Target, a lipocalin-like domain-containing protein from Chitinophagaceae: MKHTFPFLLAALLLLAITSCSKSDDERGASTAVATSLRSGTWRVTTYSDNGADETTDFNSFTFIFTNSGTVTATNSILTANGTWSTGIDDSKHKLNLNFSSPAFFSEISEDWEIVSQSSTQVSLRHVSGGSGEIDLLVFQKN

Starting minibinder, 81 residues: DNYLKLKEIEIVEEISEEEAKRLGIKKSEVQNLLMERAMKTARDKLEKDPGLVVDMKIEKDKNNPYKLTLYVTVLKPLSQQ

A model of the two together, with the target as the first chain:
Amino acid sequence: MKHTFPFLLAALLLLAITSCSKSDDERGASTAVATSLRSGTWRVTTYSDNGADETTDFNSFTFIFTNSGTVTATNSILTANGTWSTGIDDSKHKLNLNFSSPAFFSEISEDWEIVSQSSTQVSLRHVSGGSGEIDLLVFQKN
Amino acid sequence: DNYLKLKEIEIVEEISEEEAKRLGIKKSEVQNLLMERAMKTARDKLEKDPGLVVDMKIEKDKNNPYKLTLYVTVLKPLSQQ
Repeated sequence: MKHTFPFLLAALLLLAITSCSKSDDERGASTAVATSLRSGTWRVTTYSDNGADETTDFNSFTFIFTNSGTVTATNSILTANGTWSTGIDDSKHKLNLNFSSPAFFSEISEDWEIVSQSSTQVSLRHVSGGSGEIDLLVFQKN
Repeated sequence: DNYLKLKEIEIVEEISEEEAKRLGIKKSEVQNLLMERAMKTARDKLEKDPGLVVDMKIEKDKNNPYKLTLYVTVLKPLSQQ
């Protein structure tokens, strides 16, 4: 006679899996992003400028986010330097990026809305106020 | 008097559609491949003719996804050739 132990163990595992994703959007997205970004190095896997795929503008760079609020982006020929911060603005969790150079880094120097996040990925959106244009930016941990 | 000048390096990378197919490279992967080649070429040129890189720009041809142009702006002293 087969006991219910295998079924109970499977049920417990299913309950544990379903219970671990509930609270990220309310309390901690900007804090969780800040904690994640401070660890390791990151690359851009998606950059979309109003639907145009411009990922190649940024995917050659490795990004390092420091505890002091600096960010560097380095590829084989140049380094971009900037600042970063997280917080809540207008009831939205935000990642603020501000690169001083080179000039094309102004394209990602925005107050990005955090759409989703994990320890290895941060998905961002920016909506231009006047035009309604939507930009997307995704960092992936290396 | 030492003066500085801006010099632009133009790097054109391309692959034929036939060659991409022969190598098993999907159309969606072509631009990334060309960018990797462009960055390698840029690094090699800068090792041979150094200067301070102050900008880069990527130009894509909307009618030809098998081509990518990288412009690198370098600051150099005028007295150096």

The target site combines exposed hydrophobic residues (Phe61, Ile77, Leu78, Phe104) with a polar stretch around Thr56, Asp57 and Asn59. The binder meets it mainly through its second helix and second strand, and the starting design is the first baseline. All structures and outcomes here are model predictions, not experimental results.

## Design 1

Variant L46M/D55R/M56Q/V72I is predicted to be a severely compromised binder. Helix position 46 and third-strand position 72 both loosen against target Ile77. On the second strand, Arg55 finds no steady partner, while Gln56 keeps methionine's contacts and adds a hydrogen bond to target Asn75. That bond may not repay the cost of placing an amide among hydrophobic groups.

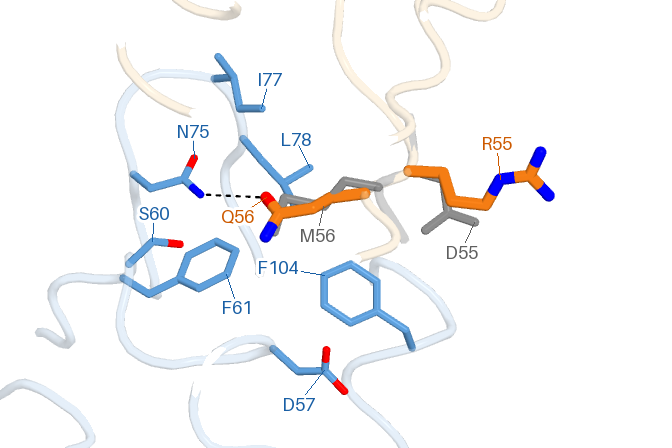
M56Q and D55R near target Phe61, Asn75, Leu78 and Phe104, with old side chains gray, new ones orange and target residues blue. Throughout, dashed lines are the polar contacts of just the one model drawn; the text follows the consensus of the predictions, so the two can differ.

## Design 2

Consider M56L. Relative to the baseline, predicted affinity is lowered. Methionine lies against target Phe61, Leu78 and Phe104; leucine keeps Leu78 and gains Ile77 but leaves both rings. In this setting, the shorter, branched side chain apparently lacks reach.

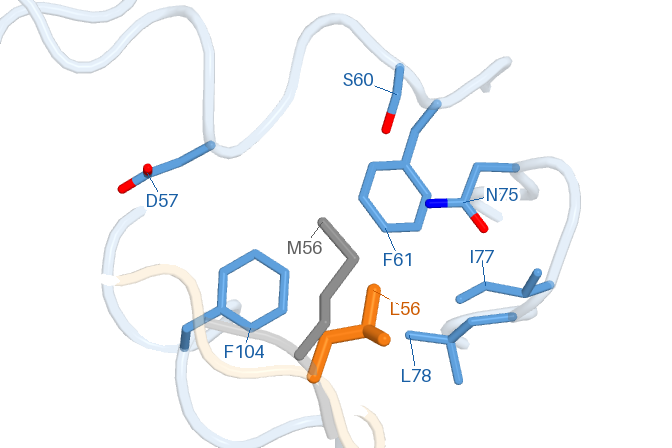
M56L with target Phe61, Ile77, Leu78 and Phe104.

## Design 3

With N32T/M35Y/K60H/V72W installed, the binder is expected to be far inferior. No reliable pose emerges. The mutations replace the hydrogen-bonding partners of target Asn59 and Thr56 (positions 32 and 60), enlarge the peripheral helix residue 35, and put tryptophan where valine meets target Ile77. Lost bonds and crowding could both contribute.

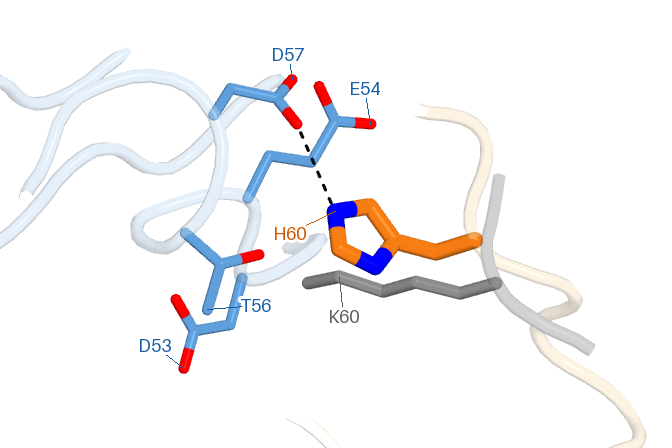
K60H with target Glu54, Thr56 and Asp57.

## Design 4

Computed affinity following N32G turns out lower. The helix asparagine hydrogen-bonds to target Asn59, whereas glycine holds no lasting contact. Losing that bond probably matters, and glycine may also weaken the helix.

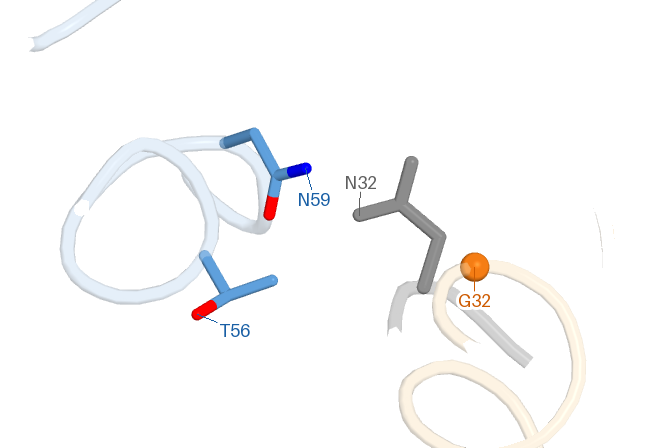
N32G with target Thr56 and Asn59.

## Design 5

The predicted effect of M39I/R43S/L46F/D55M is strongly unfavorable. The complex cannot be placed with confidence. Binder Met39 and Leu46 normally rest on target Ile77, and β-branched isoleucine or bulky phenylalanine may fit poorly there. The changes at the lightly engaged positions 43 and 55 cannot be judged separately.

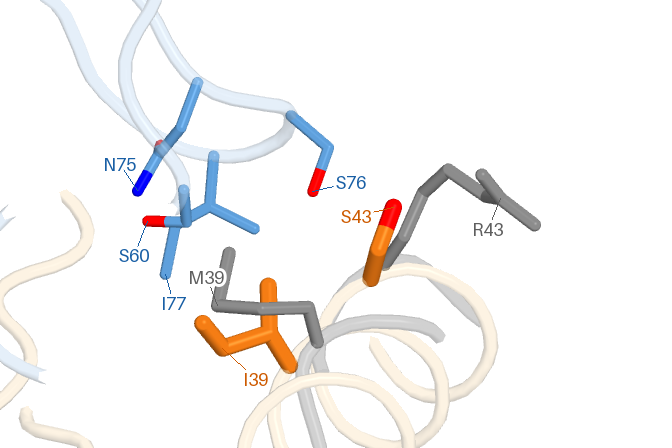
M39I and R43S, overlaid on the baseline pose, with target Asn75, Ser76 and Ile77.

## Design 6

Variant D55E is modelled as a weaker binder. Aspartate only brushes the target, while the longer glutamate settles against target Pro102. Binder Val54 gains target Leu78, but Val53 loses both Ile77 and Leu78, suggesting that the strand shifts at a net cost.

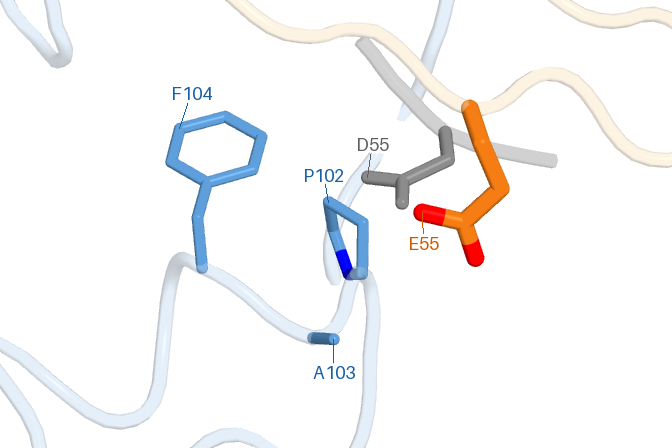
D55E with target Pro102, Ala103 and Phe104.

## Design 7

Consider A42L/V54P/D55L/M56I. Predicted affinity falls sharply, and the binding mode is uncertain. Leucine may crowd target Ile77, which the helix alanine touches directly. On the strand, proline removes a backbone hydrogen-bond donor, position 55 loses its charge, and isoleucine may fall short of the target's phenylalanines.

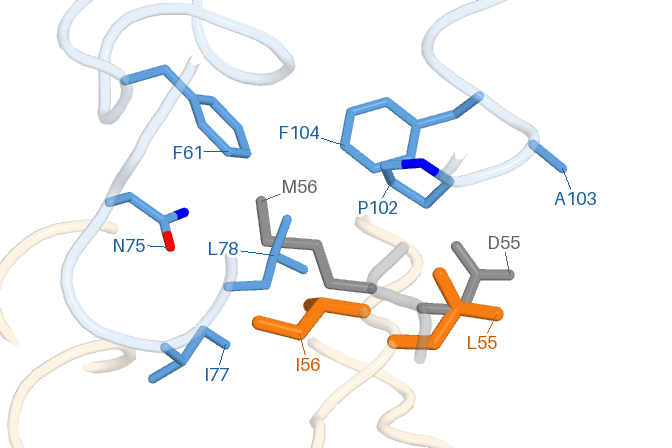
M56I and D55L, overlaid on the baseline pose, with target Phe61, Leu78, Pro102 and Phe104.

## Design 8

With A42L/R43Y/V54L/I58E installed, the binder is expected to be much poorer. Again there is no dependable pose. Two bulky helix residues now face target Ser76 and Ile77, position 54 grows near target Pro102, and a carboxylate replaces the strand isoleucine lying on target Thr56. Crowding or charge burial is plausible.

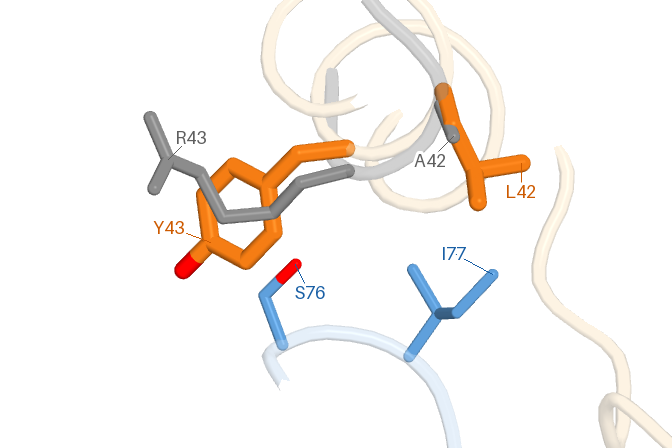
R43Y and A42L, overlaid on the baseline pose, with target Ser76 and Ile77.

## Design 9

Computed affinity following M35F/R43Q/D55L/I58P is far lower. The binder's placement is unresolved. Positions 35, 43 and 55 have only glancing contacts to lose, but proline at 58 could both distort the strand and disturb its packing against target Thr56.

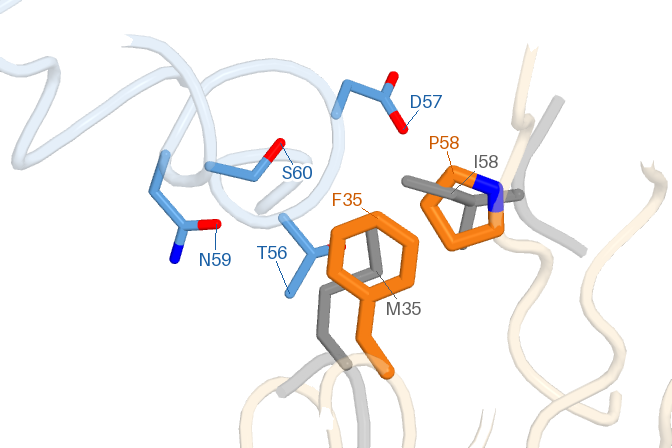
M35F and I58P, overlaid on the baseline pose, with target Thr56, Asp57 and Ser60.

## Design 10

The predicted effect of N2L/K5I/K45I/M56L is highly unfavorable. The first three mutations make polar positions hydrophobic without engaging the target. Leu56 touches target Ile77, Leu78 and Phe104, and binder Lys60 gains a salt bridge to target Asp57. However, binder Val53 and Met39 both lose packing. These exchanges do not clearly explain so large a decline.

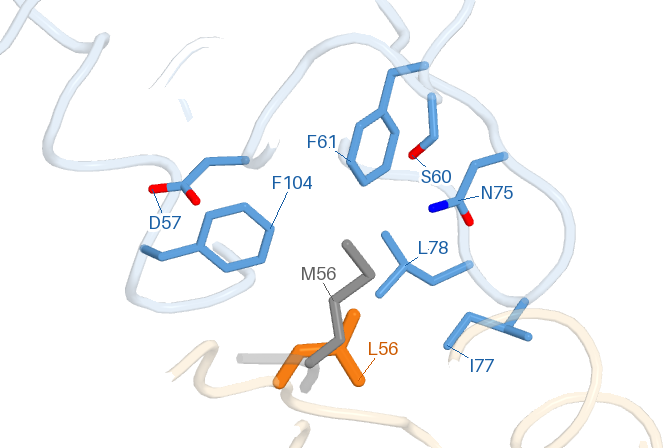
M56L with target Phe61, Ile77, Leu78 and Phe104.

## Design 11

Variant A42W is modelled as a badly impaired binder. This mutation alone leaves no credible pose. Since alanine already reaches target Ile77, there is probably no room for an indole ring, an inference consistent with both A42L designs.

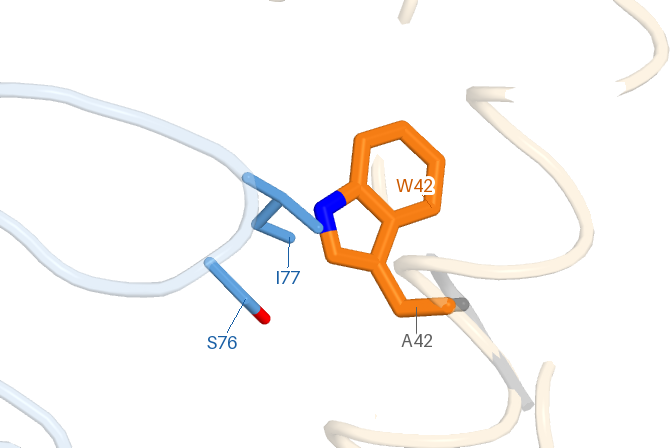
A42W, overlaid on the baseline pose, with target Ser76 and Ile77.

## Design 12

Consider R43A. Predicted affinity is raised, and this design becomes the baseline. Both arginine and alanine only graze target Ser76 and Ile77. The gains appear along the same helix, where Met35 now meets target Thr56 and Met39 adds target Ser60. Replacing a long, charged side chain with a small helix former may let the helix seat more closely.

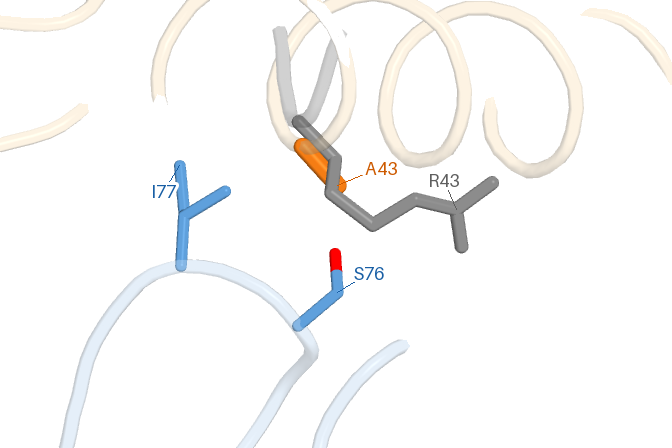
R43A with target Ser76 and Ile77.

## Design 13

With M39L/L46F/M56D/I58M installed, the binder is expected to be greatly inferior to the new baseline. No trustworthy pose is found. Aspartate would bring charge against target Phe61, Leu78 and Phe104, a likely penalty. The other mutations reshape side chains lying on target Ile77 and Thr56, so the cause may be shared.

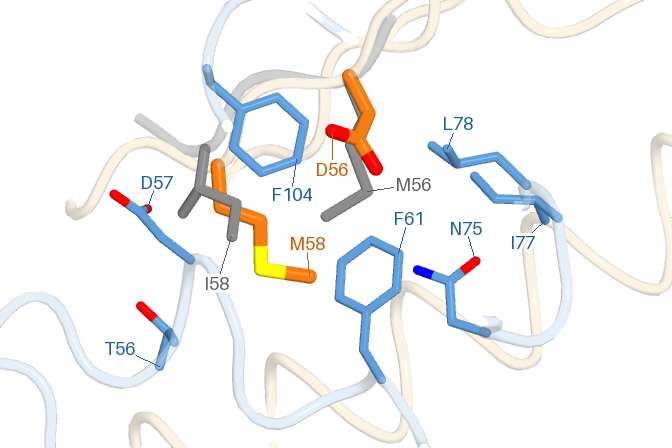
M56D and I58M, overlaid on the baseline pose, with target Thr56, Phe61, Leu78 and Phe104.

## Design 14

Computed affinity following M39L/A42T/V54A/D55E is much lower. The docking geometry is uncertain. Leucine may not reproduce the span of binder Met39 across target Ser60, Asn75 and Ile77, and threonine adds bulk at 42. V54A trims a marginal contact, while D55E is already unfavorable alone in the starting design.

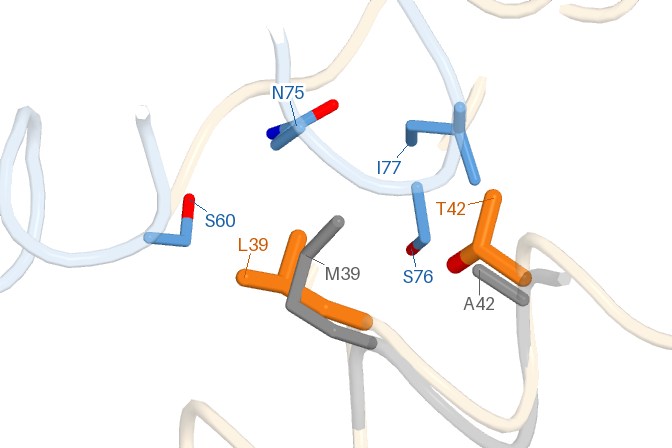
M39L and A42T, overlaid on the baseline pose, with target Ser60, Asn75 and Ile77.

## Design 15

The predicted effect of M35Q/M39I/M56L/K60Q is markedly unfavorable. No convincing arrangement forms. Both binder Met35 and Lys60 contact target Thr56 in the baseline, and glutamine makes the first polar and the second neutral. Branched residues also replace the flexible methionines at 39 and 56, possibly weakening several contacts together.

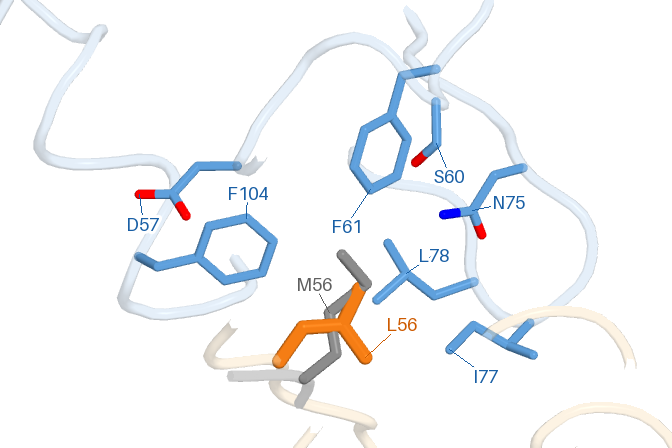
M56L with target Phe61, Ile77, Leu78 and Phe104.

## Design 16

Variant I11V/Q31R/L52K/M56L is predicted to be an improved binder and becomes the baseline. Strand residues 11 and 52 stay clear of the target, while helix residue Arg31 skims target Asp53 and Thr56. Leu56 trades target Phe61 for Ile77 and keeps Leu78 and Phe104. Binder Asp55 now rests on target Pro102 and hydrogen-bonds to the Phe104 backbone, and Ile58 gains target Asp57. Binder Met39 gives up target Ser60 and Asn75, and Lys60 loses its bond to target Thr56.

Added positive charge may suit the target's acidic stretch, but no mutation can be credited individually. M56L is unfavorable alone in the starting design, so its effect may depend on context.

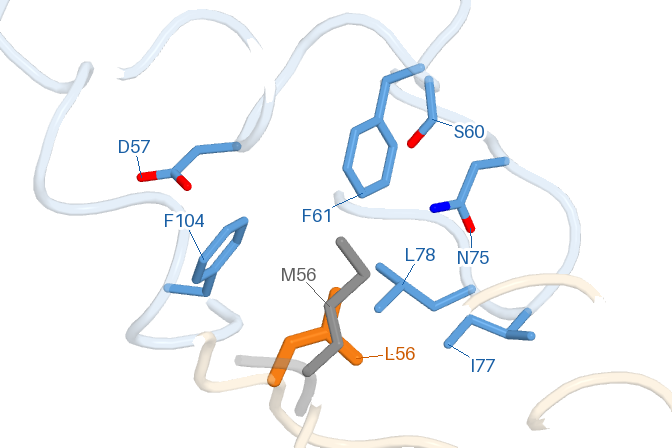
M56L with target Phe61, Ile77, Leu78 and Phe104.

## What the target wants

The best design is Design 16, which carries I11V/Q31R/R43A/L52K/M56L and is predicted to bind far better than the start, with a confidently modelled interface.

Final sequence: DNYLKLKEIEVVEEISEEEAKRLGIKKSEVRNLLMERAMKTAADKLEKDPGKVVDLKIEKDKNNPYKLTLYVTVLKPLSQQ

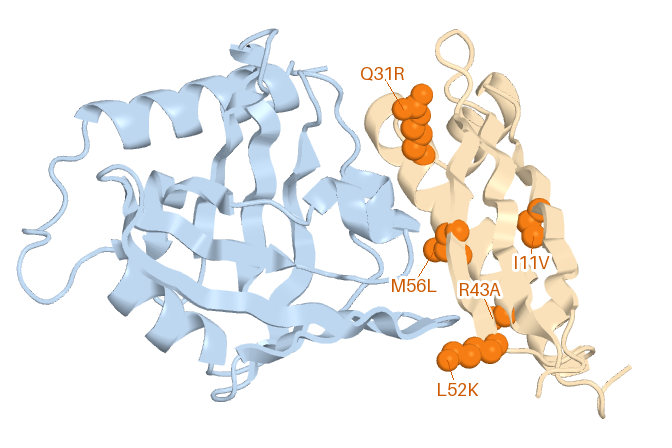
The final complex, with the target pale blue, the binder pale orange and side chains that differ from the start as orange spheres.

The predictions favor a close hydrophobic enclosure of target Ile77, built from binder Met39, Ala42, Leu46, Val53, Leu56 and Val72. Position 42 appears to need a very small side chain, and alanine is preferred to arginine at 43. Position 56 suits a nonpolar residue that reaches target Leu78 and Phe104, either methionine or, in the right setting, leucine. Binder Ile58 extends this packing over Phe104.

Around that core, the predictions favor binder Asn32 bonding to target Asn59 and the short Asp55 bonding to the target's Phe104 backbone. In the final model, binder Lys60 also forms salt bridges with target Glu54 and Asp57.

Single mutations argue against tryptophan at 42, glycine at 32 and glutamate at 55. Less certainly, because they occur only in combinations, the predictions discourage replacing Met39, polar residues at 56, proline in the second strand, and aromatic bulk at 46 or 72.